Interviewer: The target is a bacterial NUDIX hydrolase: MTRDYPERPIVGVAAVVIEDDRVVLVRRGRPPAYGEWSLPGGAVEPGESLEEAVVREVAEEIGLTVEVVEVVAVLDRIFWDQEGEVHYHYVLIDFLCRKTGGNLQASSDAISCSQVPFSALAQYNLTKETREVIGKAYQRVSGGSPPIYTVKTATSIPS

The starting design is a 78-residue minibinder: GPKPFPSHNPPVDNDRVYYRAKSIARELLAEHGSDVEESEVLARLIEIGKREGKIPKITLELIRQIIDSVIEEEEAAQ

Where do they meet?

Designer: The binder's opening loop runs across the target's strands, with binder Pro6 against target Gly12, Gly42, Ala43 and Tyr90. Its first helix rests on the target loop from Arg30 to Tyr34, and its third reaches target Tyr34 and Ile111. All structures and binding effects here are computed, and would need experiments to confirm them.

Interviewer: The first round changes binder phenylalanine 5 to serine. Would one anticipate a drop in predicted binding?

Designer: Yes, weaker binding is predicted. Phe5 lies against target Arg28, Arg30 and Asp109, and the serine variant has no reliable pose. Serine is probably too small to replace the ring. The start remains the working design.

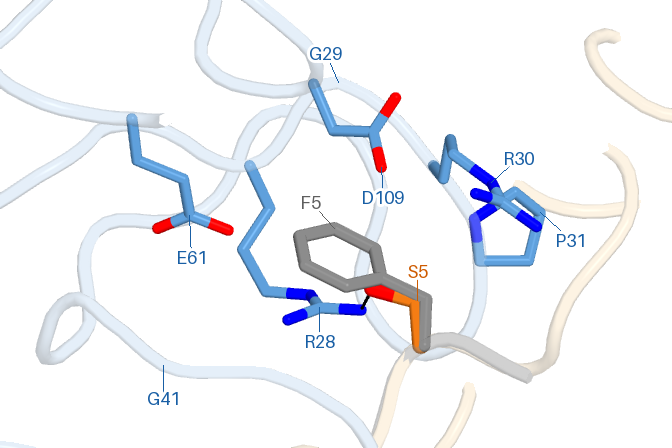
Phenylalanine 5 to serine, with the old side chain gray, the new one orange, and target residues including Arg28, Arg30 and Asp109 blue. Throughout, dashed lines are the polar contacts of just the one model drawn; the description keeps to bonds found in a majority of the models.

Interviewer: Do phenylalanine 5 to tyrosine and tyrosine 19 to phenylalanine make a better binder?

Designer: Yes, they are predicted to, and both enter the working design. Tyr5 keeps the ring contacts and adds hydrogen bonds to target Glu61 and the Asp109 backbone, presumably through its hydroxyl. Phe19 stays against target Thr2 and Pro31 but loses Arg3. This round alone cannot separate the edits.

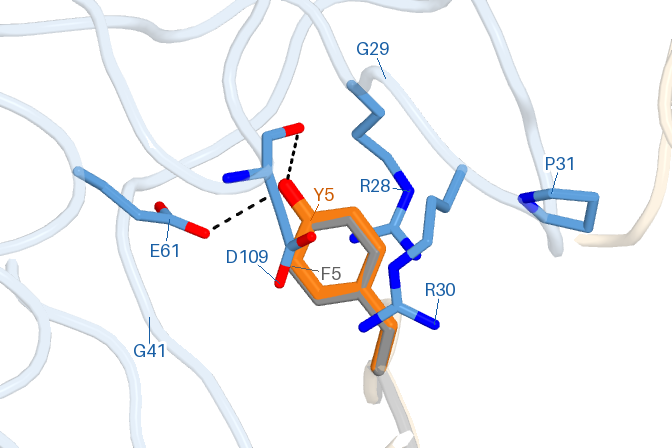
Phenylalanine 5 to tyrosine, with target Arg28, Arg30, Glu61 and Asp109.

Interviewer: Is binding preserved with lysine 3 to leucine and arginine 16 to aspartate?

Designer: No, predicted binding is greatly reduced, with no dependable pose. Lys3 forms a salt bridge with target Glu45, which leucine cannot make, while Arg16 only grazes target Ser159. Losing the bridge is a plausible cause, though the charge reversal may contribute.

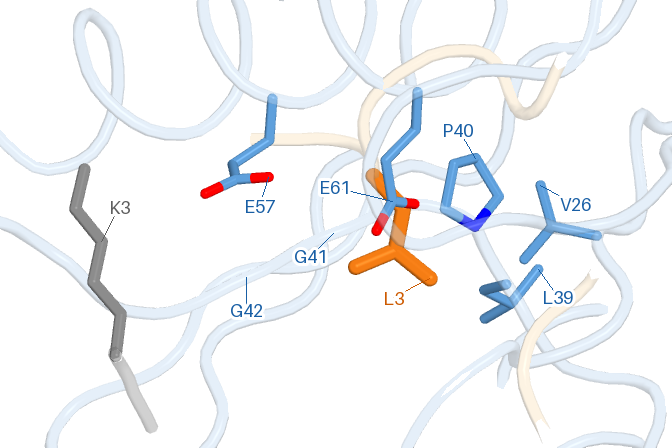
Lysine 3 to leucine, overlaid on the earlier pose, with target Leu39, Glu57 and Glu61.

Interviewer: What is predicted for complex formation with tyrosine 5 to proline, serine 7 to threonine, phenylalanine 19 to tyrosine and leucine 62 to glutamate?

Designer: It is predicted to be strongly disfavoured, and the binder cannot be placed with confidence. Proline removes Tyr5's ring and hydroxyl, and glutamate puts a charge where Leu62 meets target Tyr34. Ser7 has only glancing contacts, and Phe19 touches target Thr2 and Pro31. No single edit can be blamed.

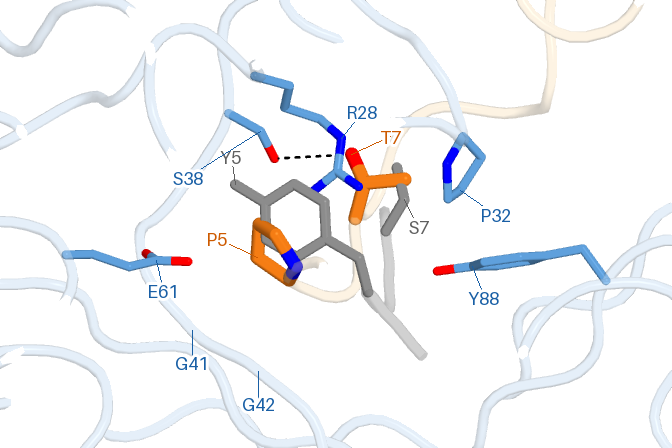
Tyrosine 5 to proline and serine 7 to threonine, with target Arg28, Pro32 and Glu61.

Interviewer: Would a variant with proline 4 to tyrosine and tyrosine 5 to glutamate be expected to bind less well than the working design?

Designer: Yes, much weaker binding is predicted, without a trustworthy pose. Pro4 normally rests on target Ile10 and likely stiffens the loop. Glutamate at position 5 would bring negative charge near target Glu61 and Asp109, which may repel it.

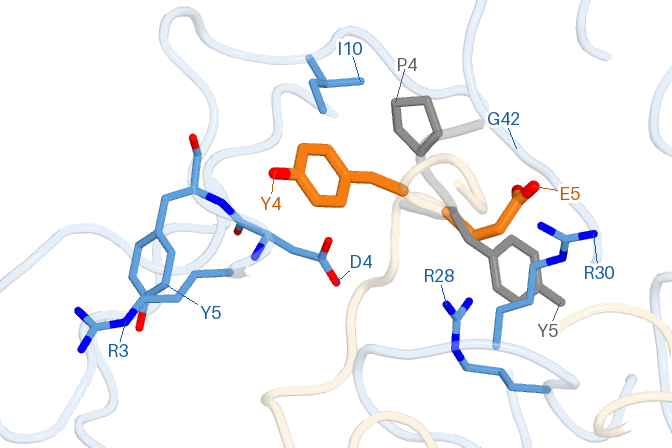
Tyrosine 5 to glutamate and proline 4 to tyrosine, with target Ile10, Arg28 and Arg30.

Interviewer: Do lysine 3 to arginine and tyrosine 5 to proline improve the binder?

Designer: No, it is predicted to be far worse, and no convincing pose emerges. Arginine keeps the charge that pairs with target Glu45, so losing the tyrosine's contacts seems the likelier cause, although neither edit is isolated.

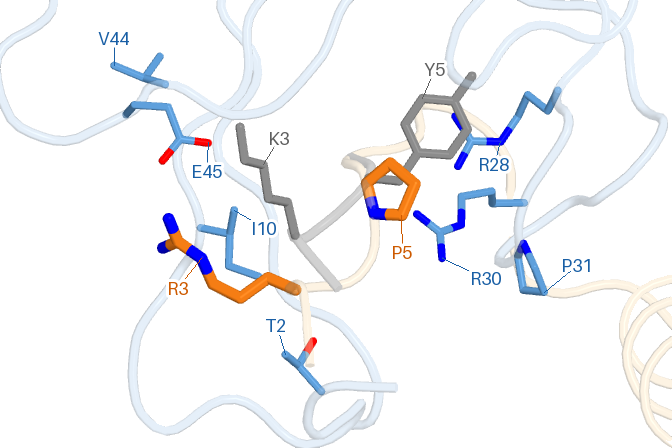
Tyrosine 5 to proline and lysine 3 to arginine, with target Arg28, Arg30 and Glu45.

Interviewer: Is binding preserved with lysine 3 to arginine, serine 7 to glycine, phenylalanine 19 to tyrosine and leucine 62 to glutamate?

Designer: No, predicted binding is reduced. Binder Arg3 keeps the salt bridge to target Glu45 but loses the backbone hydrogen bond to Arg30. Gly7 makes little contact, Tyr19 loses target Thr2, and Glu62 trades target Tyr34 for Ile111 and a salt bridge with Arg27. Binder Tyr5 and Pro6 also lose hydrogen bonds, so a loosened loop may outweigh the new bridge.

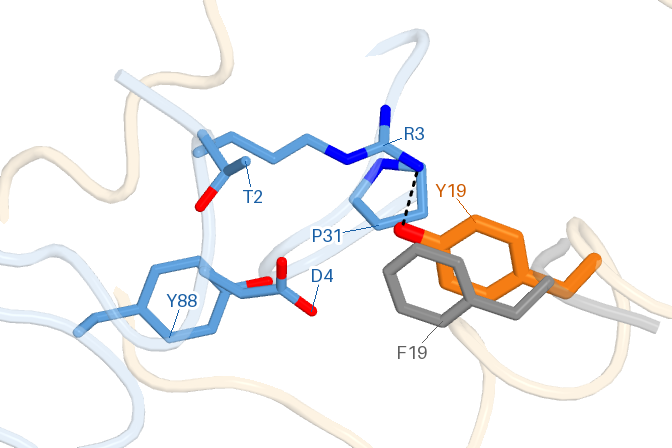
Phenylalanine 19 to tyrosine, with target Thr2, Arg3 and Pro31.

Interviewer: Predict the effect of proline 10 to glutamate on complex formation.

Designer: It is predicted to be disfavoured. Either residue leans on target Phe79, but the neighbours adjust: binder His8 loses packing against target Asp94, and binder Asn9 swaps a hydrogen bond from target Thr127 to Ser38. Proline's rigidity may hold this stretch in shape.

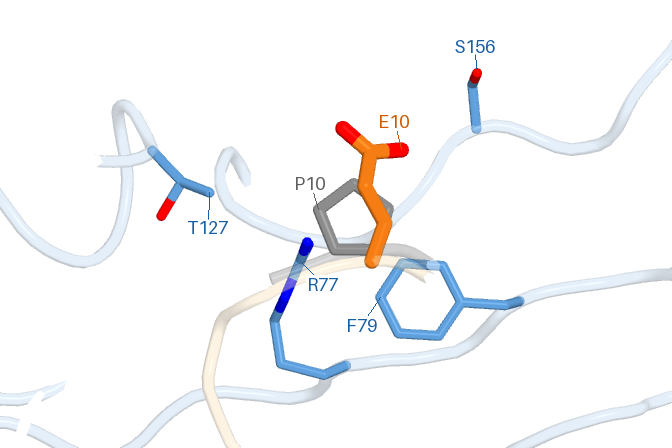
Proline 10 to glutamate, with target Arg77, Phe79 and Thr127.

Interviewer: Would one anticipate a fall in predicted binding from asparagine 9 to glycine?

Designer: Yes, far weaker binding is predicted. Asn9 touches target Ala33 and hydrogen-bonds to Thr127 and the Trp37 backbone. Glycine removes the side-chain amide and makes the loop more flexible, either of which could explain why the pose becomes uncertain.

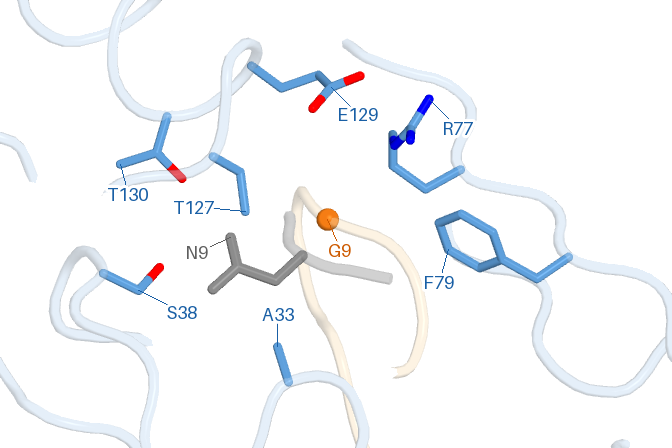
Asparagine 9 to glycine, with target Ala33, Ser38 and Thr127.

Interviewer: Does glutamine 65 to histidine make a better binder?

Designer: Yes, a far better one by prediction, and it joins the working design. Gln65, in the third helix, has no lasting contact, whereas His65 settles against target Ile111. Binder Leu62 gains a backbone hydrogen bond to target Tyr34, and binder Ile66 now meets that tyrosine, though binder Asn14 leaves it. The histidine ring may help seat the whole helix.

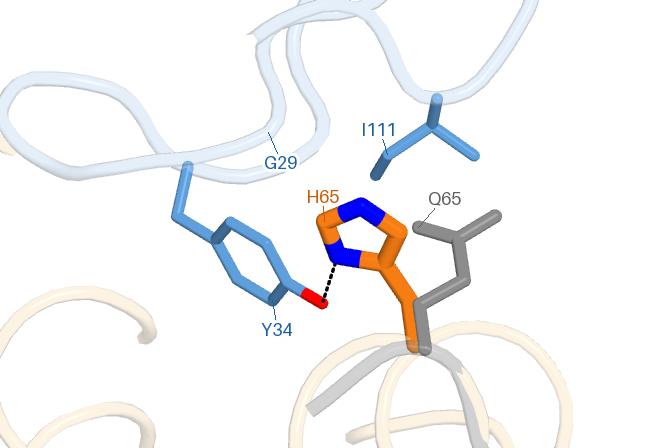
Glutamine 65 to histidine, with the old binder overlaid on the new pose beside target Gly29, Tyr34 and Ile111.

Interviewer: Is binding preserved with glycine 1 to alanine, asparagine 9 to glutamine, isoleucine 58 to arginine and the binder's glutamate 61 to aspartate?

Designer: No, predicted binding falls sharply, leaving no credible pose. Glutamine lengthens the amide side chain at position 9, and aspartate shortens the acid that pairs with target Arg27, so both could misplace polar contacts. Gly1 and Ile58 have little or no contact, but their edits may still contribute.

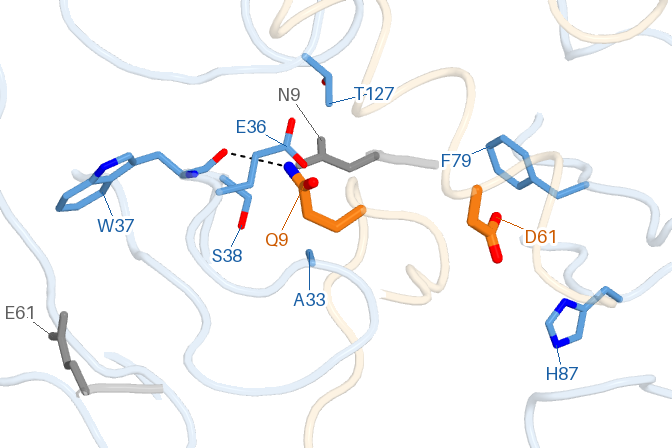
Asparagine 9 to glutamine and glutamate 61 to aspartate, with target Ala33, Trp37 and Thr127.

Interviewer: How should complex formation respond to lysine 3 to tyrosine, tyrosine 5 to phenylalanine, leucine 62 to aspartate and histidine 65 to tryptophan?

Designer: It is predicted to be strongly disfavoured. Tyr3 touches target Arg30 but forfeits the Glu45 salt bridge, and Phe5 lacks the hydrogen bonds to target Glu61 and Asp109. Asp62 pairs with target Arg27, and Trp65 spreads over target Ser107, Ser108, Ala110 and Ile111, while binder Ile66 leaves target Tyr34. The gains apparently fail to cover the losses.

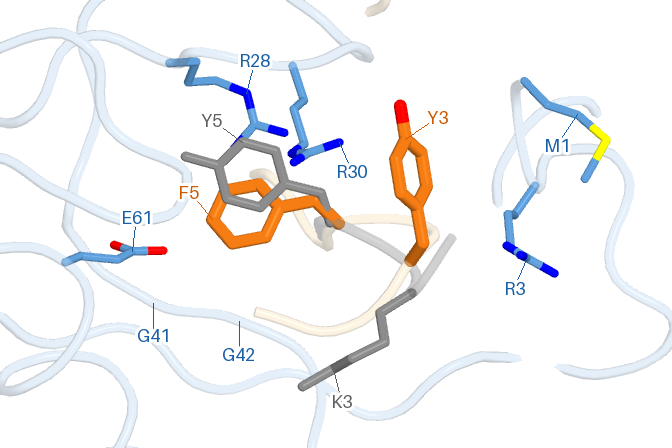
Tyrosine 5 to phenylalanine and lysine 3 to tyrosine, with target Arg28, Arg30 and Glu61.

Interviewer: Would a variant with aspartate 15 to arginine and leucine 62 to glutamine be expected to bind less well?

Designer: Yes, much weaker binding is predicted, and the placement is unreliable. Asp15 hydrogen-bonds to the backbone of target Ala33 and Tyr34, a job that probably suits a short carboxylate better than a long, positive arginine. Glutamine also makes position 62 polar beside target Tyr34, so both edits may matter.

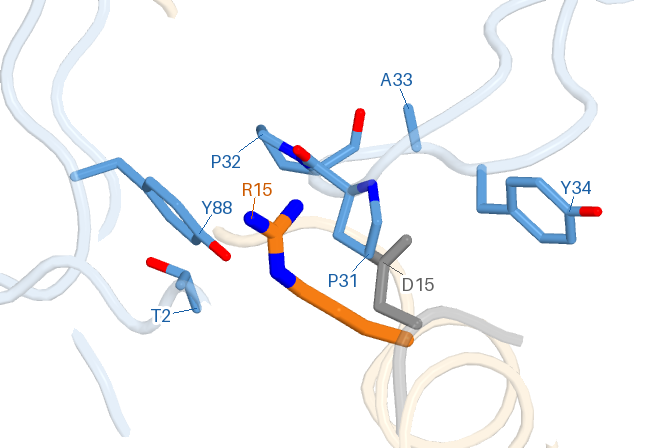
Aspartate 15 to arginine, overlaid on the earlier pose, with target Pro32, Ala33 and Tyr34.

Interviewer: Do valine 12 to threonine, serine 23 to proline, leucine 62 to methionine and isoleucine 66 to methionine improve the binder?

Designer: Yes, they are predicted to, and all enter the working design. Met62 keeps target Tyr34 and also reaches Arg27 and Ile111, perhaps because it is longer and more flexible than leucine. Binder Ser7, Ile58 and Glu61 gain packing too. Thr12 loosens from target Ala33 and Glu36, Met66 only brushes target Tyr34, and Pro23 makes no steady contact. The credit belongs to the set.

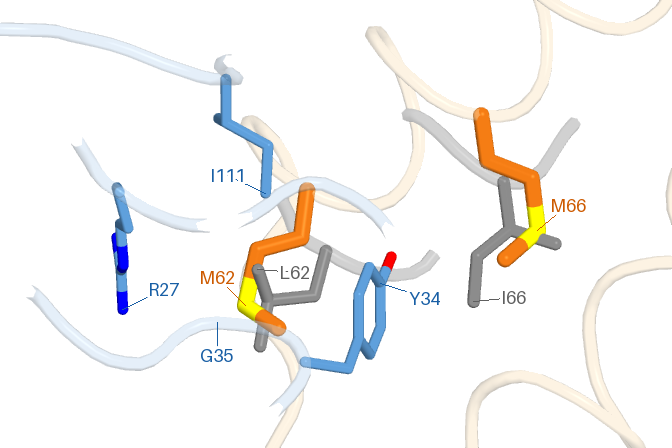
Leucine 62 to methionine and isoleucine 66 to methionine, with target Arg27, Tyr34 and Ile111.

Interviewer: Is binding preserved with phenylalanine 19 to tyrosine alone?

Designer: Yes, predicted binding is essentially preserved, and the working design keeps Phe19. Either ring lies against target Met1, Arg3 and Pro31. This suggests that binder Tyr5 drives the second round's gain, although the surrounding design now differs.

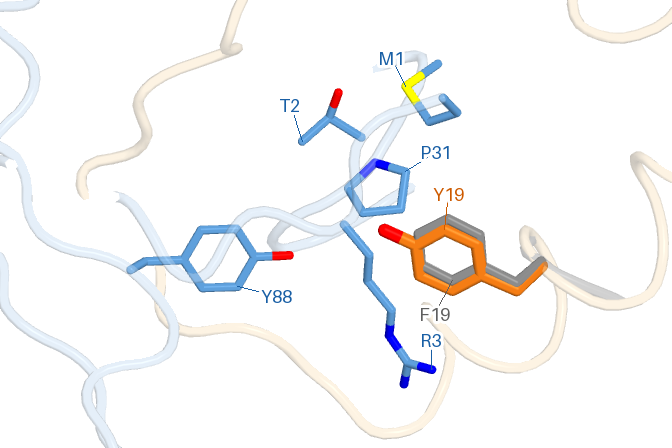
Phenylalanine 19 to tyrosine, with target Met1, Arg3 and Pro31.

Interviewer: Predict complex formation with proline 2 to glutamine, tyrosine 5 to glutamine, proline 6 to tryptophan and proline 11 to leucine.

Designer: It is predicted to be strongly disfavoured. The pose shifts, and positions 2, 5 and 6 lose all steady contact. Leu11 gives up target Pro32 and Phe79 for Trp80, Asp81 and His87. Tryptophan may be too bulky for Pro6's place against the target's glycines, but that edit is not isolated.

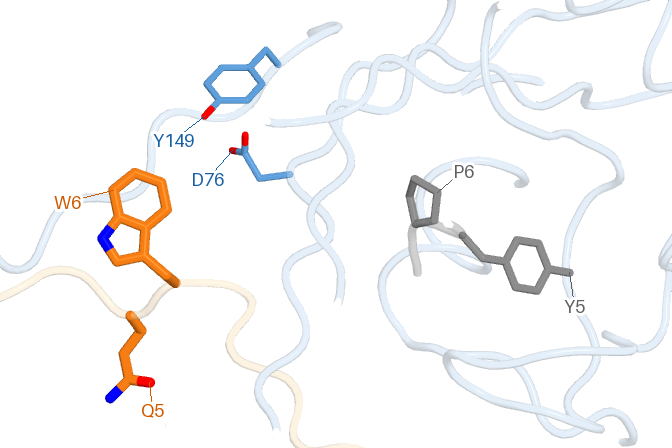
Tyrosine 5 to glutamine and proline 6 to tryptophan, with the old binder overlaid on the new pose beside target Asp76 and Tyr149.

Interviewer: Which design comes out best?

Designer: The one from the fourteenth round, predicted to bind far better than the start, with a confidently modelled interface. Its new residues are Tyr5, Thr12, Phe19, Pro23, Met62, His65 and Met66.

Its sequence is: GPKPYPSHNPPTDNDRVYFRAKPIARELLAEHGSDVEESEVLARLIEIGKREGKIPKITLEMIRHMIDSVIEEEEAAQ

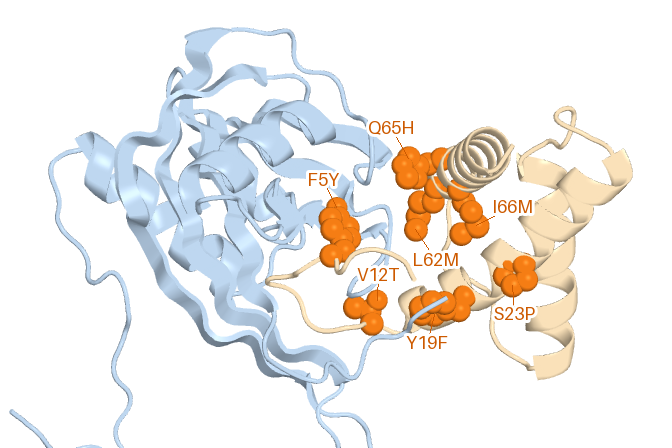
The final complex, with the target pale blue, the binder pale orange and side chains that differ from the start as orange spheres.

Interviewer: What does this target want from a binder?

Designer: The predictions favour a precisely shaped opening loop. That means lysine at position 3 for target Glu45, tyrosine at 5 to lie against target Arg28 and Arg30 while bonding to Glu61 and Asp109, asparagine at 9 for target Trp37 and Thr127, and proline at 10. The loop's other prolines look useful too, on thinner evidence.

In the first helix, they favour keeping Asp15 against the target's backbone and accept either phenylalanine or tyrosine at 19. In the third, they favour histidine at 65 against target Ile111 and, less certainly, a flexible hydrophobic residue at 62 beside target Tyr34.

They argue against losing the ring at 5, resizing Asn9, or giving up the opening loop's contacts for a new salt bridge elsewhere.